# Fitting a nanobody to a Chryseobacterium response regulator

A phenylalanine near the end of the target's chain sat at the center of this site, touched by all three binding loops (CDRs) of the starting nanobody. The target is a DNA-binding response regulator from the Chryseobacterium group, possibly just one domain of it. All structures and outcomes here were computed, and none was measured in an experiment.

Target: MKVETFSKNTNQKPINISKREREIIKLYCEGNEVKKIASLLNISEFTVKSHLKNIYKKLGVRNARELSSYFENFS

Starting nanobody: QVQLVESGGGLVQAGGSLRLSCAASGYTDNIISIGWYRQAPGKERELVAGINLVLDRTYYADSVKGRFTISRDNAKNTVYLQMNSLKPEDTAVYYCAASLLNNPYLLYWGQGTQVTVSS

Numbering is sequential along each chain, not by an antibody scheme. Mutations are always in the nanobody, and each round was made from, and compared with, the best design so far.

## Round 1

G35→R changed a CDR1 residue that grazed the target's F74, while V54→I and D56→N changed CDR2 residues resting on its F71 and K26. The set was computed to be unfavorable and was dropped. R35 reached the target's F74, but I54 found no new partner and N56 barely met its K26, perhaps for want of a negative charge.

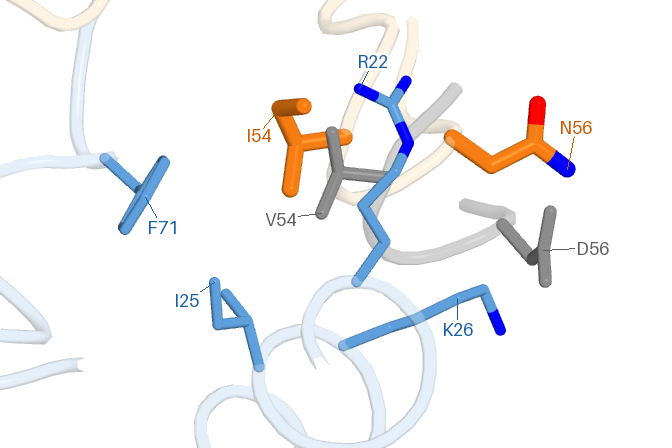
V54→I and D56→N near the target's R22, I25, K26 and F71, with old side chains gray, new ones orange and target residues blue. Throughout, dashed lines are the polar contacts of just the one model drawn; the text goes by what most predictions agree on, which may be fewer bonds.

## Round 2

N30→D and S33→D altered CDR1 residues hydrogen-bonded to the target's I15 backbone and N73, and V54→F enlarged the contact residue at its F71. Together they were predicted to stabilize the complex and were kept. In a shifted pose, D30 preserved its contacts, D33 lost its hydrogen bond, and F54 spread across the target's I17, R22, I25 and F71. The ring plausibly covered greasy surface that valine could not reach.

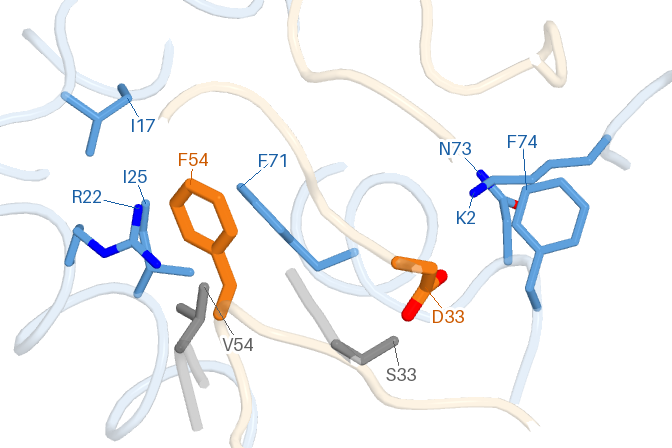
V54→F and S33→D with the target's I17, R22, I25, F71, N73 and F74.

## Round 3

I32→R, L55→V and Y105→D replaced residues lying against the target's Y70 and F71, its C29, F71 and E72, and its N73, respectively. The result was computed to be strongly unfavorable. R32 found backbone hydrogen bonds, but the shorter V55 kept only the target's C29, and R57 lost its salt bridge to the target's E72. Those losses may have outweighed the new bonds.

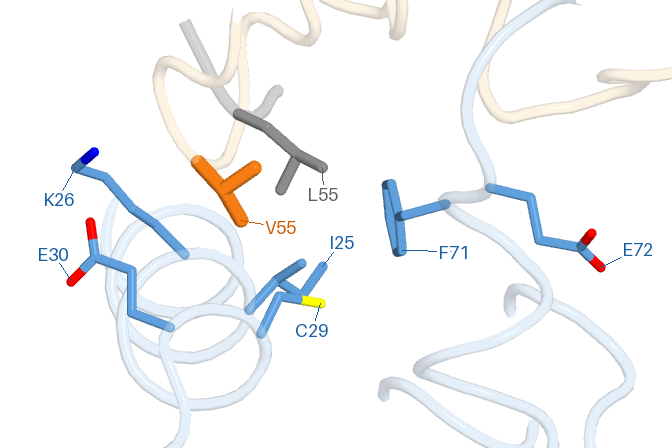
L55→V beside the target's C29, F71 and E72.

## Round 4

L55→V was now paired with D56→N, at a salt bridge to the target's K26, and Y105→L, next to its N73. A large destabilization was predicted. The nanobody adopted a different pose, with V55 on the target's K57 and L105 on its G31, suggesting that the weakened CDR2 no longer anchored it.

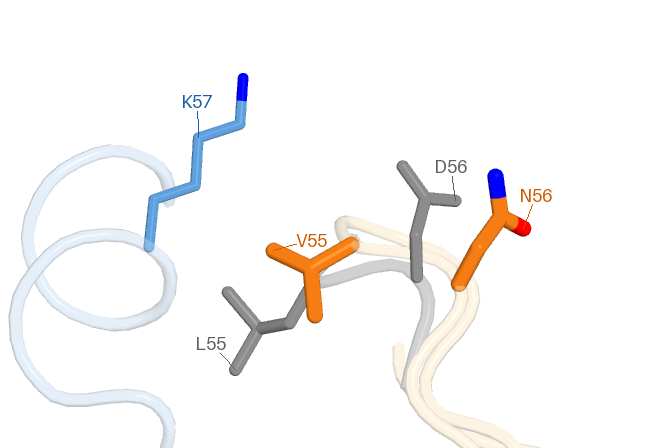
L55→V and D56→N near the target's K57, with the old binder overlaid on the new pose.

## Round 5

T28→I changed a residue with no lasting contact, D56→E lengthened the partner of the target's K26, and N102→Q extended a CDR3 residue on its Q12 and I15. This combination was computed to be favorable and was carried forward. E56 still touched the target's K26, without the salt bridge, while Q102 added a hydrogen bond to its K13 backbone. Glutamine's extra reach may explain the gain.

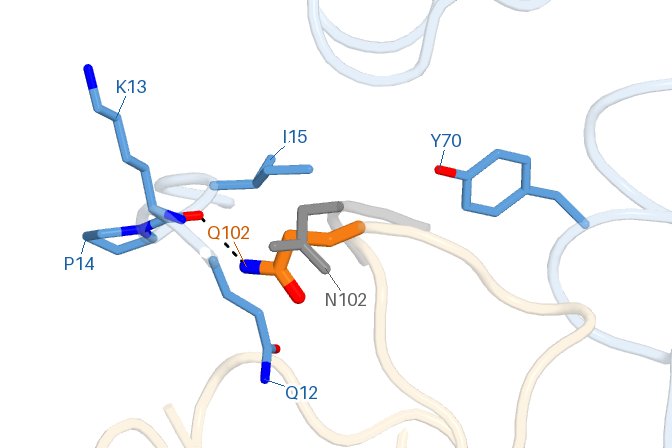
N102→Q along the target's Q12, K13, P14 and I15.

## Round 6

D30→F replaced a residue touching the target's P14 and bonded to its I15 backbone; D33→N and Y108→G changed marginal contacts. They were predicted to destabilize the complex greatly. The pose shifted, and F30 stayed on the target's P14 but lost the hydrogen bond, which a phenyl ring cannot make.

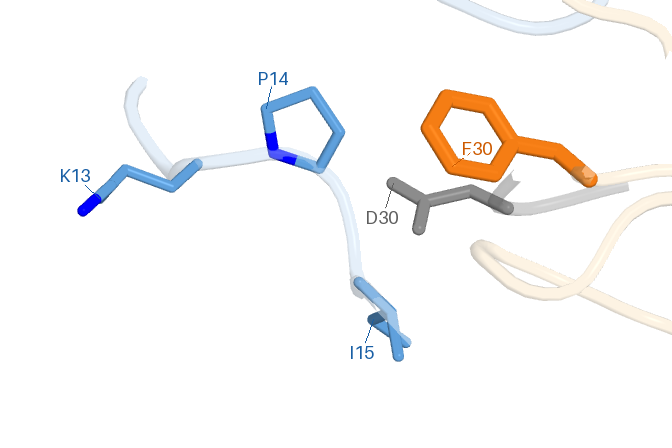
D30→F by the target's K13, P14 and I15.

## Round 7

D33→P, Y105→L and L107→F changed residues that brushed the target's F71 and F74, lay on its N73, and touched its E4 and F74, respectively. The computed effect was highly unfavorable. Salt bridges to the target's R22 appeared, but Y27 and D30 left its P14. Proline may have distorted CDR1.

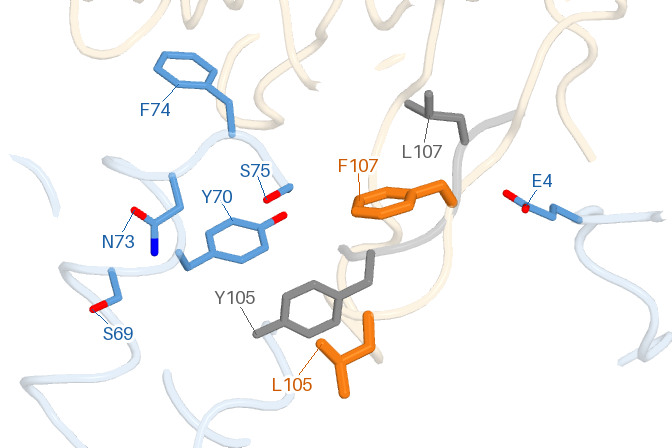
L107→F and Y105→L near the target's N73, F74 and S75.

## Round 8

D29→N altered a residue whose backbone bonded to the target's R22, I51→M one without steady contact, and Y105→R the one on its N73. The trio was predicted to stabilize the complex and became the best design so far. N29 kept its bond, M51 made no contact, and R105 only skimmed the target. The benefit may have been indirect, since Y27 regained a hydrogen bond to the target's Q12 backbone and D33 settled on its F74.

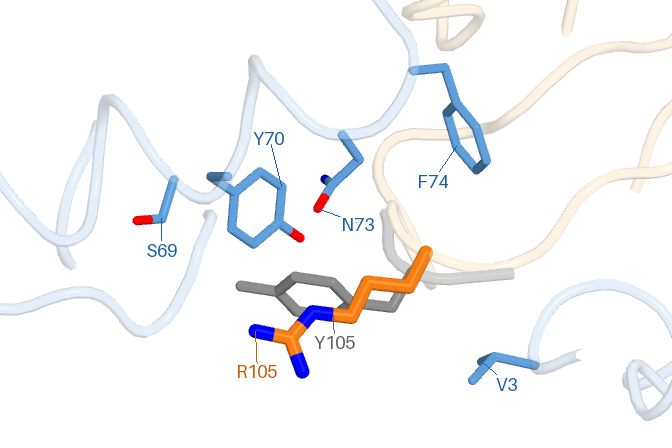
Y105→R beside the target's Y70, N73 and F74.

## Round 9

Y27→F removed a hydroxyl at the target's Q12, F54→I removed the ring spanning its I17, R22, I25 and F71, and L101→Y enlarged a residue on its I15 and F71. The outcome was computed to be very unfavorable. Y101 reached the target's I17 and L59, but F27 lacked the hydrogen bond and I54 lost its I17 contact. Extra bulk at 101 apparently did not compensate.

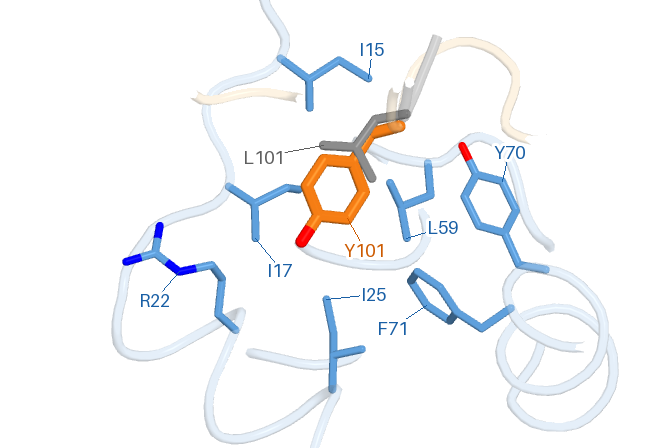
L101→Y among the target's I15, I17, L59, Y70 and F71.

## Round 10

L55→I reshaped the residue on the target's C29, F71 and E72, P104→N replaced one on its Y70 and N73, and R105→I changed a glancing contact. Substantial destabilization was predicted. Like valine earlier, I55 held only the target's C29, so branching near the backbone may fit poorly here. Losing proline may also have loosened CDR3.

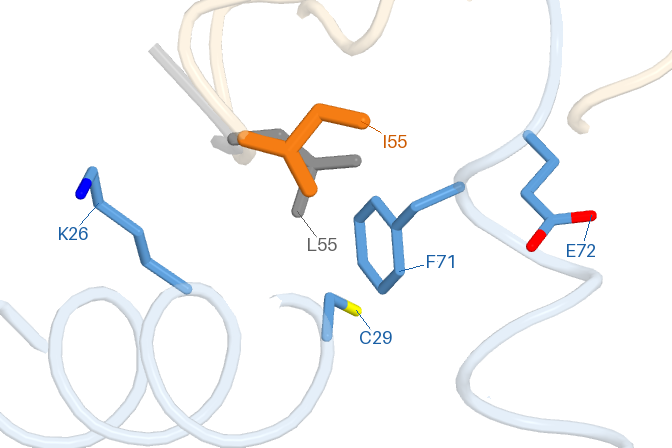
L55→I with the target's C29, F71 and E72.

## Round 11

E56→D, Q102→N and R105→Y restored starting residues at positions facing the target's K26, its Q12 to I15 stretch, and its N73. The reversal was computed to be unfavorable. D56 recovered the salt bridge, yet N102, though bonded to the target's Q12, lost its I15 and K13 contacts. This again hinted that length mattered at 102.

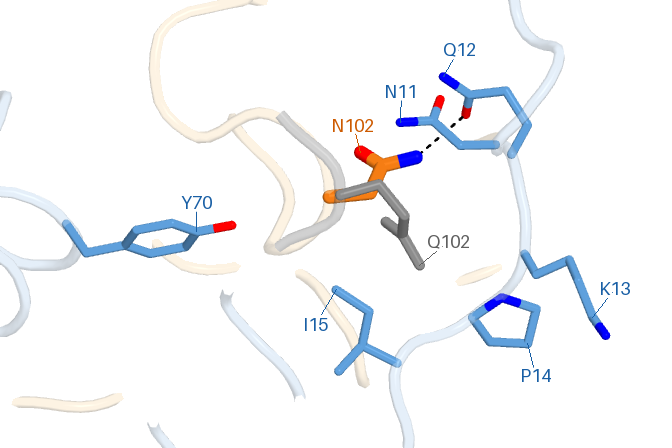
Q102→N against the target's Q12, K13 and I15.

## Round 12

Y27→H and Y59→W swapped the rings on the target's Q12 to P14 stretch and on its F74 and S75; L106→E changed a residue without steady contact. The complex was predicted to be much less stable. H27 retained only the target's P14, while W59, S99 and L107 all left its F74. Tryptophan may have been too bulky there.

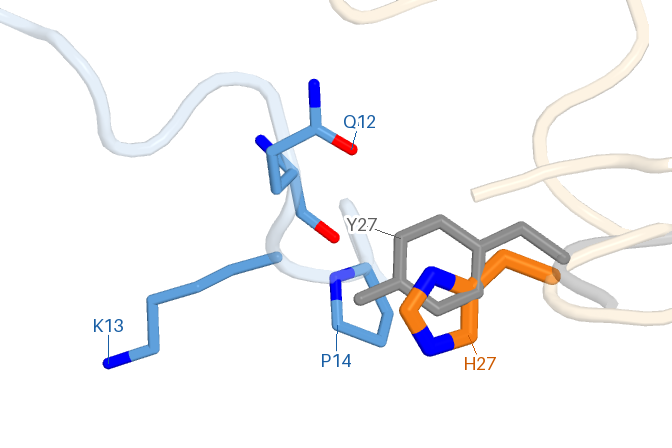
Y27→H at the target's Q12, K13 and P14.

## Round 13

Y27→R and Y59→F revisited those same contacts, alongside Y108→M, which had no lasting partner. These were computed to be markedly unfavorable. R27 moved to the target's N16, F59 kept only its F74, and N29 and D30 lost their hydrogen bonds. Tyrosine at 27 may help hold CDR1 in place.

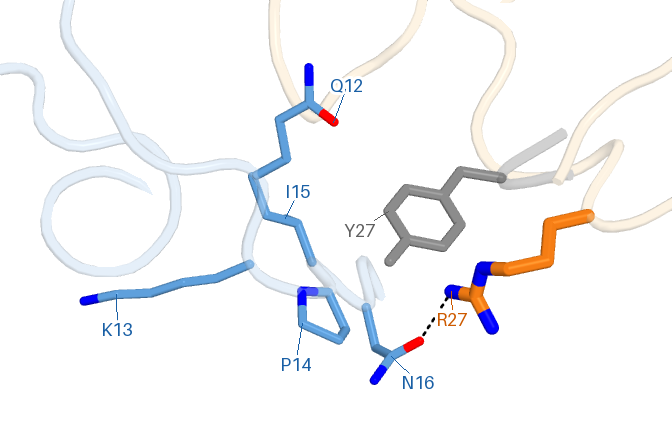
Y27→R near the target's Q12, P14, I15 and N16.

## Round 14

D30→M, D33→A and R57→Y replaced residues engaging the target's P14 and I15, its F74, and its E72, respectively. They were predicted to destabilize the complex severely. Y57 traded the salt bridge for a bond to the target's N73 backbone, M30 barely made contact, and Y27 came away. Both CDR1 and CDR2 seemingly lost polar anchors.

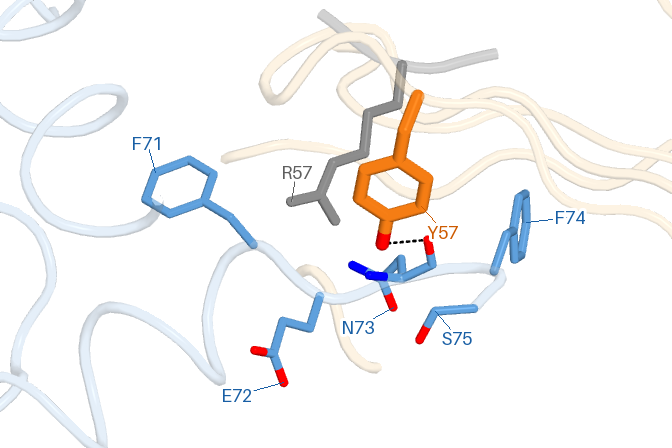
R57→Y beside the target's E72, N73 and S75.

## Round 15

F54→L replaced the ring on the target's I17, R22, I25 and F71, while I31→M and L106→V changed residues without steady contacts. The set was computed to be strongly unfavorable. No reliable pose emerged; loss of the ring is the likeliest cause, though effects on loop shape remain possible.

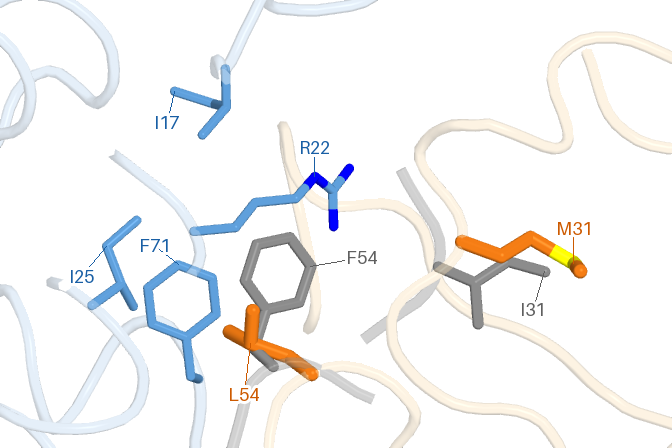
F54→L and I31→M near the target's I17, R22, I25 and F71.

## Round 16

Y27→I, F54→M and Y59→L removed the aromatic rings on the target's P14, F71 and F74, respectively. A large loss of stability was predicted. The model could not place the nanobody confidently, perhaps because broad, flat contacts vanished across the site.

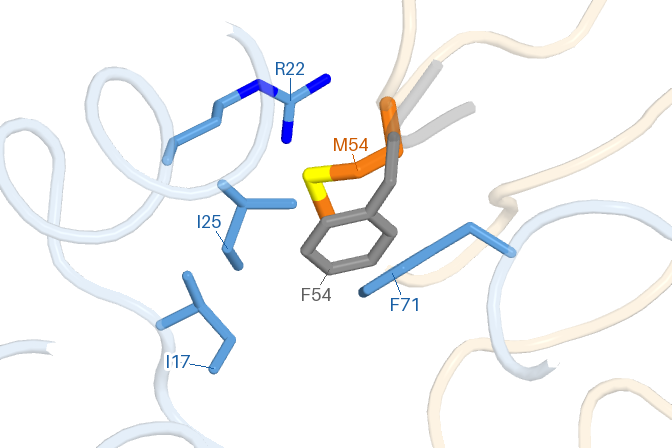
F54→M with the target's I17, R22, I25 and F71.

## Round 17

F54→L and L101→M changed residues flanking the target's F71, and L107→A shortened one on its F74. This was computed to be deeply unfavorable. The pose was too uncertain to interpret, though thinner hydrophobic packing is a reasonable guess.

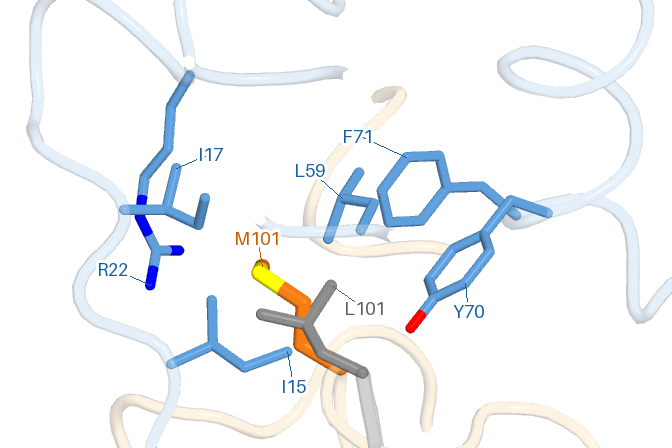
L101→M near the target's I15, Y70 and F71.

## Round 18

I32→L and L101→I exchanged isomers against the target's Y70 and F71, while Y59→L replaced the ring on its F74 and S75. The mutations were predicted to be highly destabilizing. With no dependable pose, contacts could not explain the result.

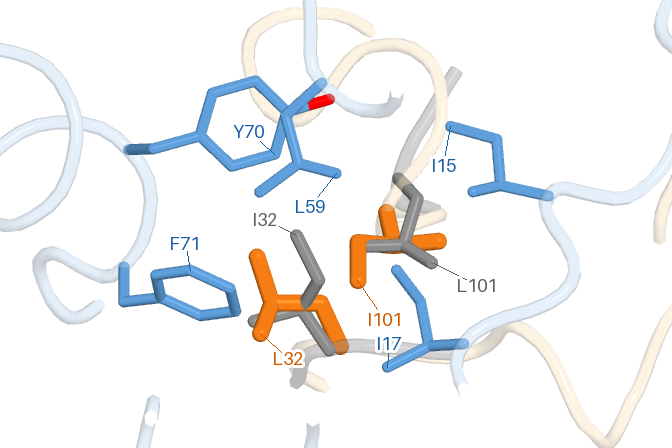
L101→I and I32→L around the target's I15, Y70 and F71.

## Round 19

F54→I again replaced the ring beside the target's F71, with S99→N on its F74 and R105→N at the edge of its N73. The computed outcome was very unfavorable. I54 again fell short of the target's I17 and N99 barely met its F74, consistent with poorer packing.

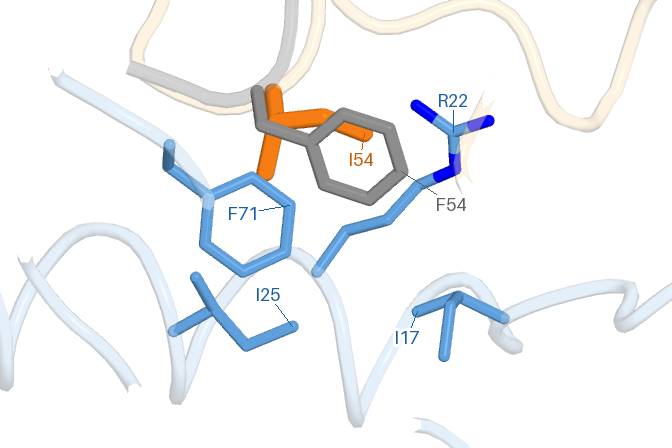
F54→I facing the target's I17, R22, I25 and F71.

## What the predictions favor

The best design came from round 8 and combined T28→I, D29→N, N30→D, S33→D, I51→M, V54→F, D56→E, N102→Q and Y105→R. Its complex was modelled with confidence and predicted to be far more stable than the starting one.

Final nanobody: QVQLVESGGGLVQAGGSLRLSCAASGYINDIIDIGWYRQAPGKERELVAGMNLFLERTYYADSVKGRFTISRDNAKNTVYLQMNSLKPEDTAVYYCAASLLQNPRLLYWGQGTQVTVSS

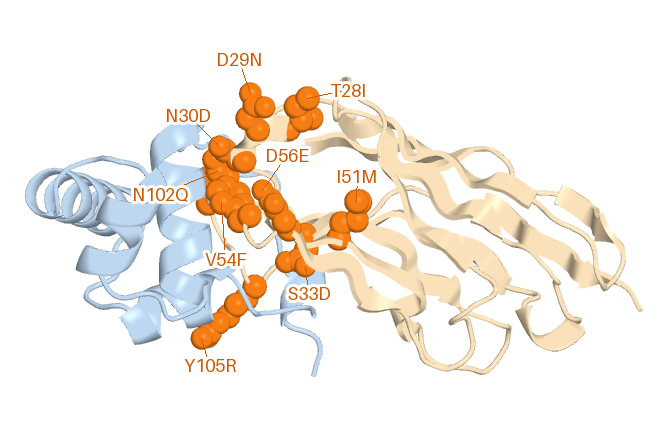
The final complex, with the target pale blue, the nanobody pale orange and side chains that differ from the start as orange spheres.

Because mutations came in groups, individual preferences are inferences. The predictions favor a hydrophobic core around the target's F71, built from the nanobody's I32, L55, L101 and especially F54, whose ring also covered the target's I17, R22 and I25.

Along the target's Q12 to I15 stretch, they favor side chains that both pack and hydrogen-bond to backbone: tyrosine at 27, a small polar residue at 30 and glutamine at 102. At the other edge, they favor the nanobody's Y59, S99 and L107 on the target's F74, P104 on its Y70, R57 opposite its E72, and an acid at 56 near its K26.

The predictions argue against aliphatic replacements for F54, valine or isoleucine at 55, large hydrophobic residues at 30, and replacing either Y27 or Y59.